# Fitting a helical minibinder to a tail terminator

How can one small protein suit a surface that mixes opposite charges with oily side chains? This site on a tail terminator from Actinomycetes has acidic and basic residues close together on its strands, and loops rich in aromatic rings. A charge that attracts one neighbor there may repel the next.

Target sequence: MTSWTSTTWPRGNCSVSSRAPRRATRNPKTPRTPQTPMSEPYVTFPDVEQLVVDLLKDRSELAGVVVDVAPPAGFDGSQRAVLVSRMGGAWAEDPRLDNPLVDLEVYGPSKAAAHTVSLVARSLVLQLRGVRYGGATVVDVVEEDGPRWLPDYRHASANRYVSTTRLVVRPA

Starting binder, 84 residues: DLDDLITEEEAAELLRIVRRRDPGNYHRYRRIFRDYFYAYGFYVVIRARYRRGEASRSEYRRARRVYRQYYRRARRAKRKIRRL

Every structure and binding outcome here is computed, not measured. Each trial mutates the current lead, the best binder so far, and is compared with it.

## The target's Asp145 and Trp149 loop

Problem: What does asparagine in place of Arg73, on binder helix 3, do?

Solution: The variant is a poorer predicted binder. Arg73 forms a salt bridge with target Asp145, though it lies near the like charge of target Arg148. Short, neutral asparagine cannot form that bridge, which may contribute, but the variant's placement is too uncertain to tell.

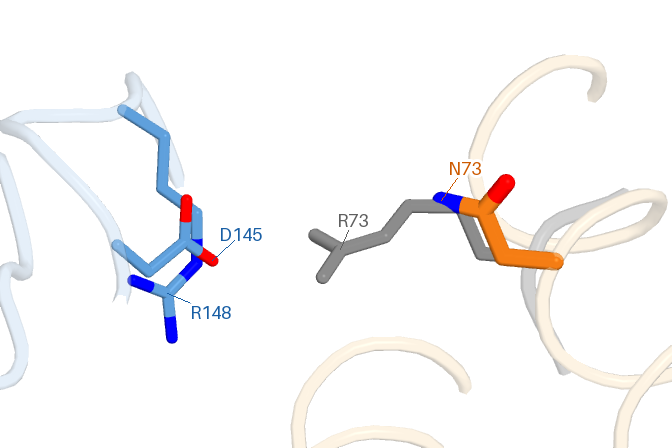
Asparagine in place of Arg73 near target Asp145 and Arg148, with the old side chain gray, the new one orange and target residues blue. Only one of the repeated predictions is pictured each time, with dashes for its possible hydrogen bonds; some don't hold up in repeat predictions, and the text doesn't count them.

Problem: How does tyrosine in place of Phe42, on helix 2, fare?

Solution: It is predicted to bind better and becomes the current lead. Both rings rest against target Trp149 and Pro151, natural partners for an aromatic side chain. The binder shifts position, but these unchanged contacts do not explain why the hydroxyl helps.

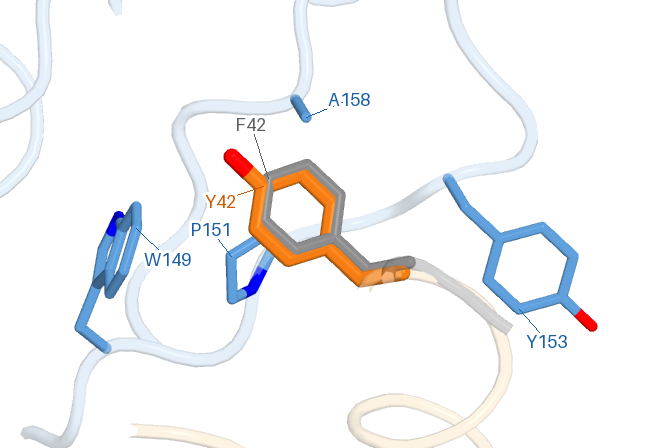
Tyrosine in place of Phe42, with target Trp149, Pro151 and Tyr153.

Problem: What follows from tyrosine in place of Phe37, asparagine in place of Tyr38 and valine in place of Tyr42?

Solution: This trio comes out far behind in the prediction, with no reliable placement. In the lead, Phe37 grazes target Tyr153 and Tyr42 covers target Trp149 and Pro151. Tyr38 lies against target Leu150, Tyr153, Arg154 and Arg160, hydrogen bonding to Arg154. Removing two rings may cost too much packing, though no mutation is isolated.

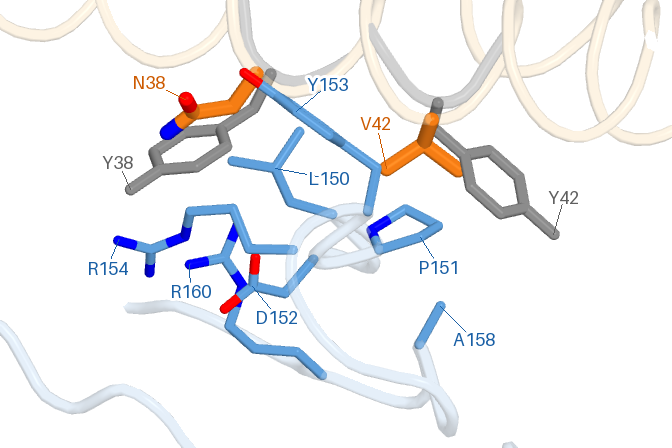
Asparagine in place of Tyr38 and valine in place of Tyr42, overlaid on the earlier pose near target Leu150, Pro151 and Tyr153.

## The charged patch

Problem: What happens with lysine in place of Arg30 and serine in place of Asp35, both on helix 2?

Solution: The pair is predicted to bind far worse, and its position is uncertain. Arg30 only brushes target Met87. Asp35, although near target Asp145, makes a salt bridge with target Arg148 and touches Leu150. Since lysine keeps its predecessor's charge, losing the acid is the likelier cause.

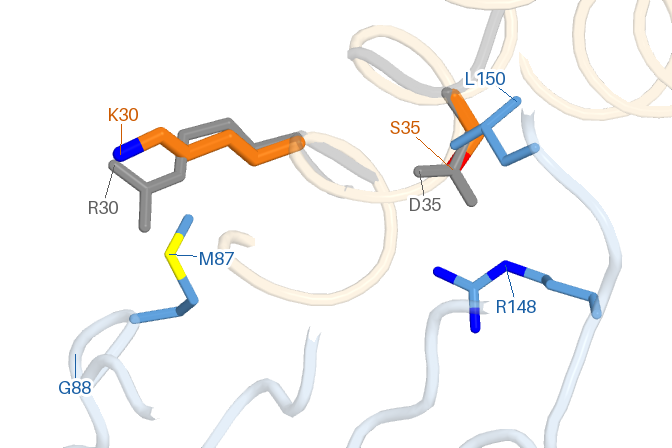
Lysine in place of Arg30 and serine in place of Asp35, overlaid on the earlier pose near target Met87, Arg148 and Leu150.

Problem: And if those two mutations come with lysine in place of Arg73?

Solution: Again the result is a far poorer predicted binder than the lead, without a dependable pose. Lysine could still pair with target Asp145, but it does not make up for the other two mutations.

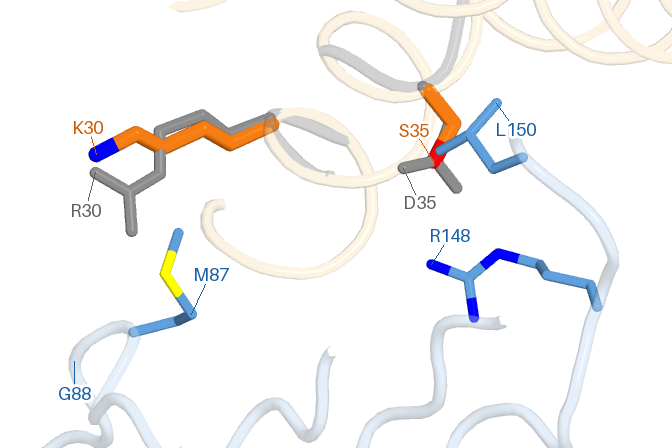
Lysine in place of Arg30 and serine in place of Asp35 in the triple variant, overlaid on the earlier pose near target Met87 and Arg148.

Problem: What about glutamate in place of Arg31 with glycine in place of Ala39?

Solution: The variant falls far behind in the prediction and cannot be placed reliably. Arg31 pairs with target Asp145 and touches target Thr164, near Arg148; Ala39 skims target Leu150. Glutamate may be repelled by the target's Glu144 and Asp145, and glycine may loosen helix 2.

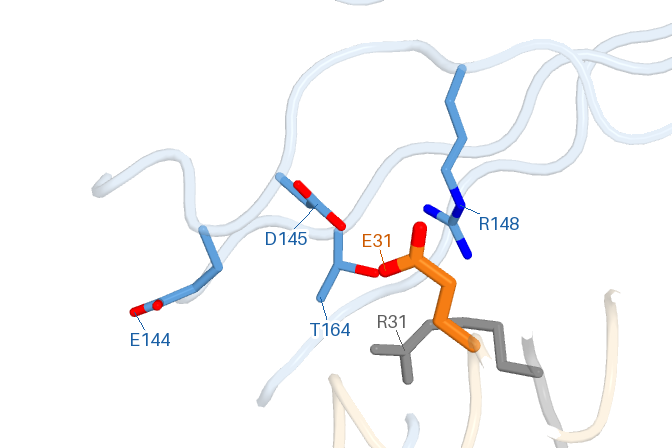
Glutamate in place of Arg31, with target Glu144, Asp145, Arg148 and Thr164.

## Arg160 and the tryptophans of the target

Problem: How do glutamate in place of Tyr38 and asparagine in place of Val66 fare?

Solution: Together they make a better predicted binder, and both are carried forward. Glu38 gives up tyrosine's contacts with target Tyr153 and Arg154, keeps Leu150 and forms a salt bridge with target Arg160. Asn66, on helix 3, meets target Trp149 as valine does. Binder Tyr42 also gains target Tyr153. The new charge pair is a plausible, unisolated cause.

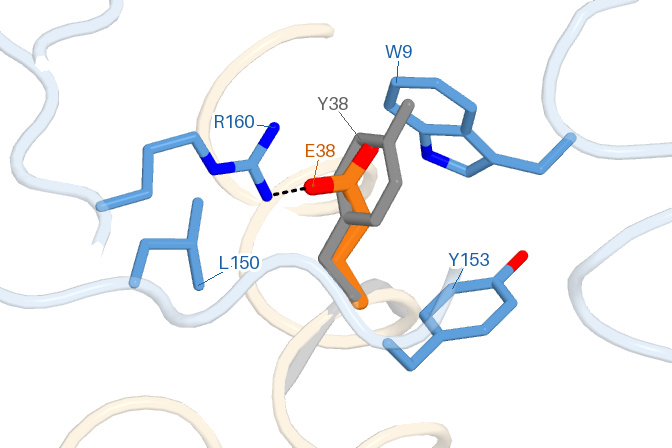
Glutamate in place of Tyr38 near target Leu150, Tyr153 and Arg160, with the old binder overlaid on the new pose.

Problem: What comes of tryptophan in place of Phe37 and glutamine in place of Arg73?

Solution: Predicted binding is about unchanged, so the lead stays. Phe37 touches target Trp4 and Trp9, whereas tryptophan, in a shifted pose, touches only Trp4. Gln73 has no lasting contact, so the bridge from this position to target Asp145 appears dispensable in this combination.

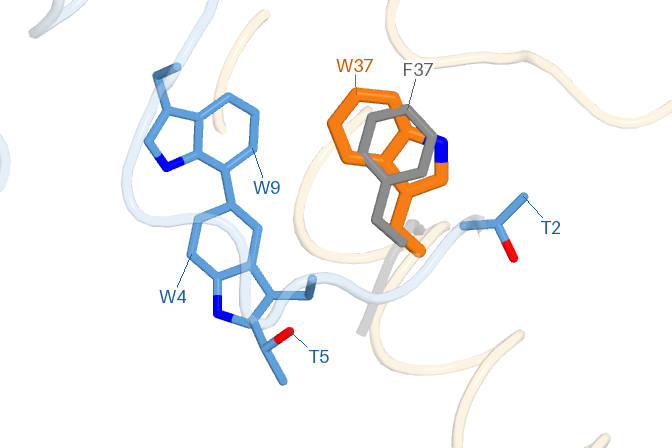
Tryptophan in place of Phe37, with target Trp4 and Trp9.

Problem: What does arginine in place of Asn66 do?

Solution: It is predicted to bind far worse, leaving no trustworthy pose. Asn66 sits against target Trp149, where valine also fits. Arginine may be too long for that space, or be repelled by the target's nearby Arg148.

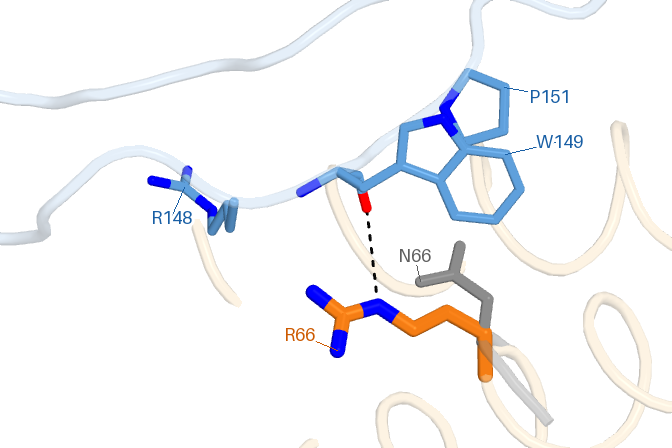
Arginine in place of Asn66, with target Arg148, Trp149 and Pro151.

Problem: What about valine in place of Phe37, lysine in place of Arg62 and tyrosine in place of Asn66?

Solution: The combination comes out far behind in the prediction. The binder shifts, and Val37 trades target Trp4 for Thr7 while keeping Trp9. Lys62 and Tyr66 both still meet target Trp149, but position 62 loses target Lys111. Bulk at 66 or the missing ring at 37 could be responsible.

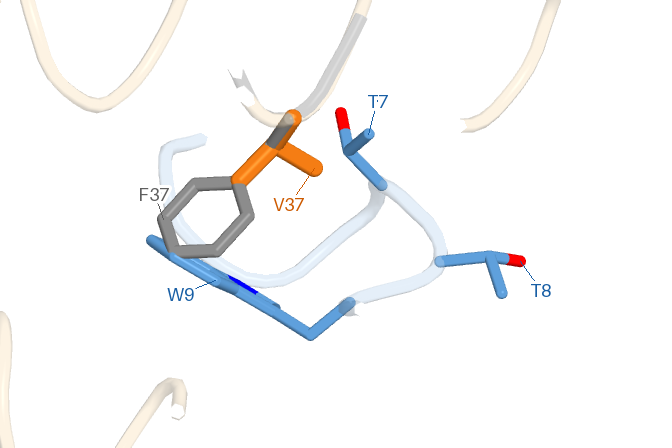
Valine in place of Phe37 near target Thr7 and Trp9, with the old binder overlaid on the new pose.

## The rim of the site

Problem: How do asparagine in place of His27 and lysine in place of Gly41, on helix 2, fare?

Solution: The pair is predicted to bind better and joins the lead. His27 hydrogen bonds to the backbone of target Met87 and touches Gly88; Asn27 rests on target Leu101 instead. Lys41 lies against target Tyr153, which glycine hardly reaches. Lysine's long chain suits a ring face and may steady the helix, though either mutation could supply the gain.

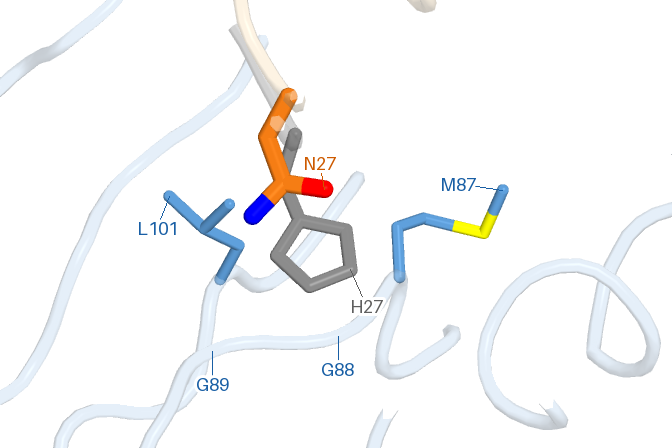
Asparagine in place of His27, with target Met87, Gly88 and Leu101.

Problem: What does lysine in place of Arg62, on helix 3, do alone?

Solution: It comes out level in the prediction and is not kept. Either long, positive side chain lies against target Trp149. Lysine also reaches target Lys111, while binder Leu15 loses target Trp9.

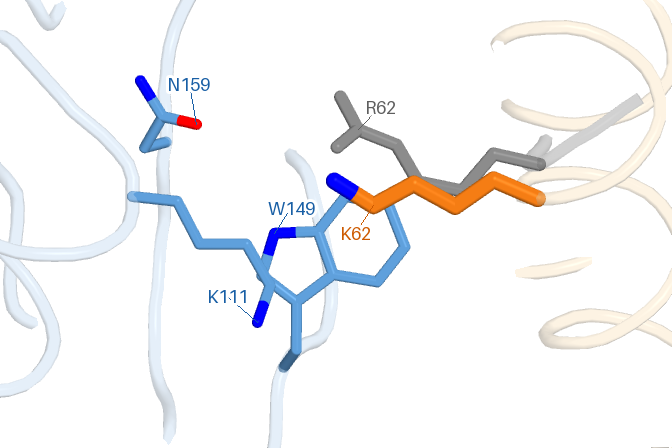
Lysine in place of Arg62, with target Lys111 and Trp149.

Problem: What follows from glycine in place of Ala11 and methionine in place of Leu15, on helix 1?

Solution: The variant is predicted to bind about as well, and the lead stands. Methionine offers target Trp9 a greasy surface much as leucine does. Ala11 has no persistent contact, and glycine only grazes that ring.

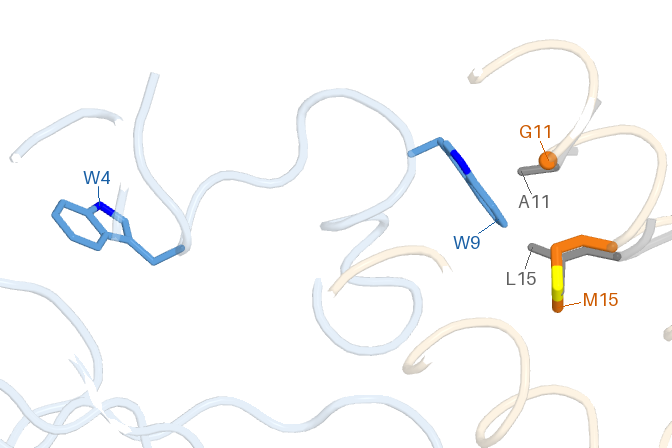
Methionine in place of Leu15 and glycine in place of Ala11, with target Trp4 and Trp9.

## Helix 2 across the strands and loop

Problem: What happens with isoleucine in place of Arg31, glutamine in place of Tyr40 and lysine in place of Arg73?

Solution: These come out ahead in the prediction, and all three are kept. Ile31 gives up the bridge to target Asp145 and nestles against target Glu144 and Thr164, while Lys73 keeps its own bridge to Asp145. Neither retains arginine's close approach to target Arg148, so reduced repulsion may explain the gain. Position 40 makes no steady contact before or after.

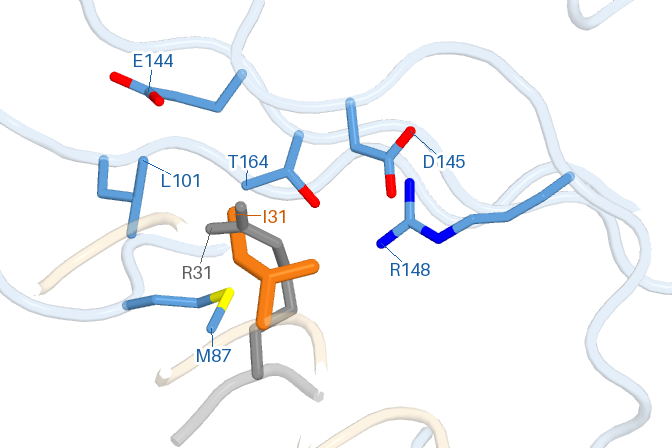
Isoleucine in place of Arg31, with target Glu144, Asp145, Arg148 and Thr164.

Problem: How do valine in place of Glu38 and tryptophan in place of Ala39 fare?

Solution: They make a far poorer predicted binder. Val38 touches target Leu150 and Pro151 but cannot bridge to Arg160. Trp39 reaches target Trp149 and Pro151, the pose moves, and binder Asn66 and Tyr70 lose their hold on that loop. The large ring may be crowding helix 3 away.

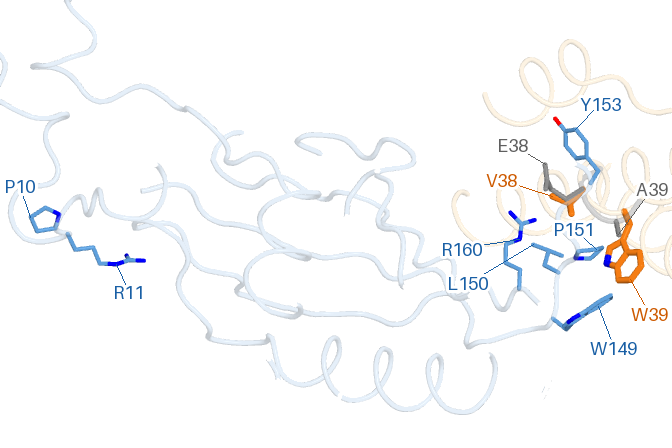
Valine in place of Glu38 and tryptophan in place of Ala39, with target Trp149, Leu150, Pro151 and Arg160.

Problem: What does aspartate in place of Arg30 do?

Solution: It is predicted to bind worse. Arg30 now lies against target Met87 and hydrogen bonds to its backbone, whereas short aspartate makes no stable contact. The binder also shifts, and its Arg34 loses a salt bridge with target Asp103. Both losses probably count.

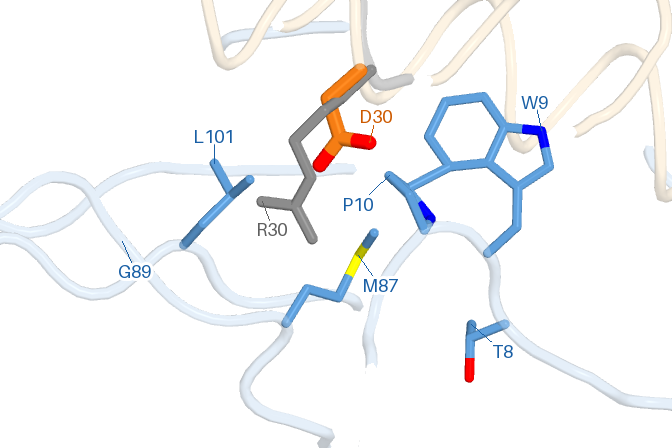
Aspartate in place of Arg30, with target Met87 and Leu101.

Problem: What comes of valine in place of Asp35, valine in place of Phe37 and glutamine in place of Tyr42?

Solution: The set lands far behind in the prediction. Val35 touches target Arg148 without a salt bridge, while Val37 keeps target Trp4. Gln42 leaves target Trp149 and Pro151 for Asp152 and Tyr153, hydrogen bonding to the latter's backbone. In the shifted pose, binder Lys73 also loses target Asp145. The new contacts apparently cannot repay these losses.

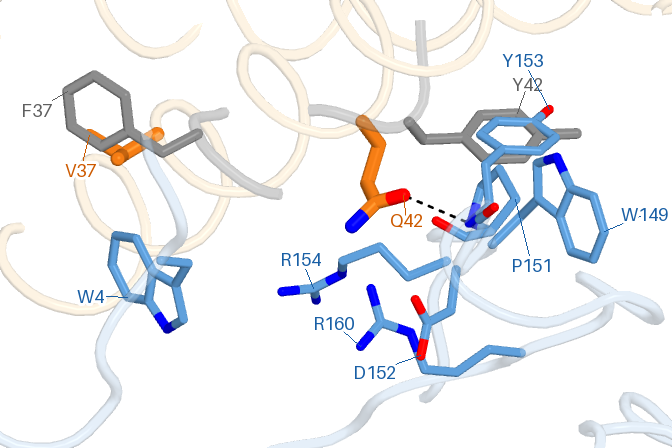
Glutamine in place of Tyr42 and valine in place of Phe37, with target Trp4, Trp149, Pro151 and Tyr153.

## What this target wants

The best design carries Asn27, Ile31, Glu38, Gln40, Lys41, Tyr42, Asn66 and Lys73. It is predicted to bind far better than the start, with a confidently modelled interface.

Final binder: DLDDLITEEEAAELLRIVRRRDPGNYNRYRIIFRDYFEAQKYYVVIRARYRRGEASRSEYRRARRNYRQYYRKARRAKRKIRRL

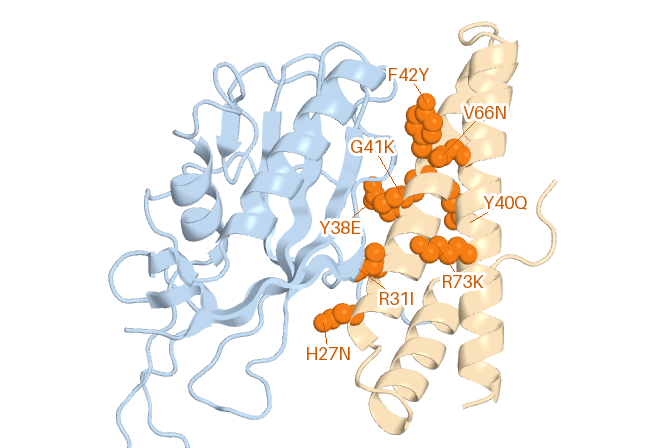
The final complex, target pale blue and binder pale orange, with side chains that differ from the start as orange spheres.

The predictions favor matching charges locally along helix 2: acids at binder positions 35 and 38 for target Arg148 and Arg160, and arginines at 28 and 34 for target Glu144 and Asp103. Arg30 reaches the target's Met87 backbone. Neutral Ile31 with Lys73 appears to suit the mixed charges around target Asp145.

On the target's Trp149 loop, they favor tyrosine at binder position 42, a compact residue at 66 and a long basic one at 62, supported by Lys41 and Tyr70. Nonpolar side chains at 15 and 37 cover target Trp9 and Trp4.

Taken singly, aspartate at 30, arginine at 66 and asparagine at 73 are disfavored. On weaker evidence from combined mutations, the predictions also argue against an acid at 31, bulk at 39, and removing the acid at 35 or the ring at 42.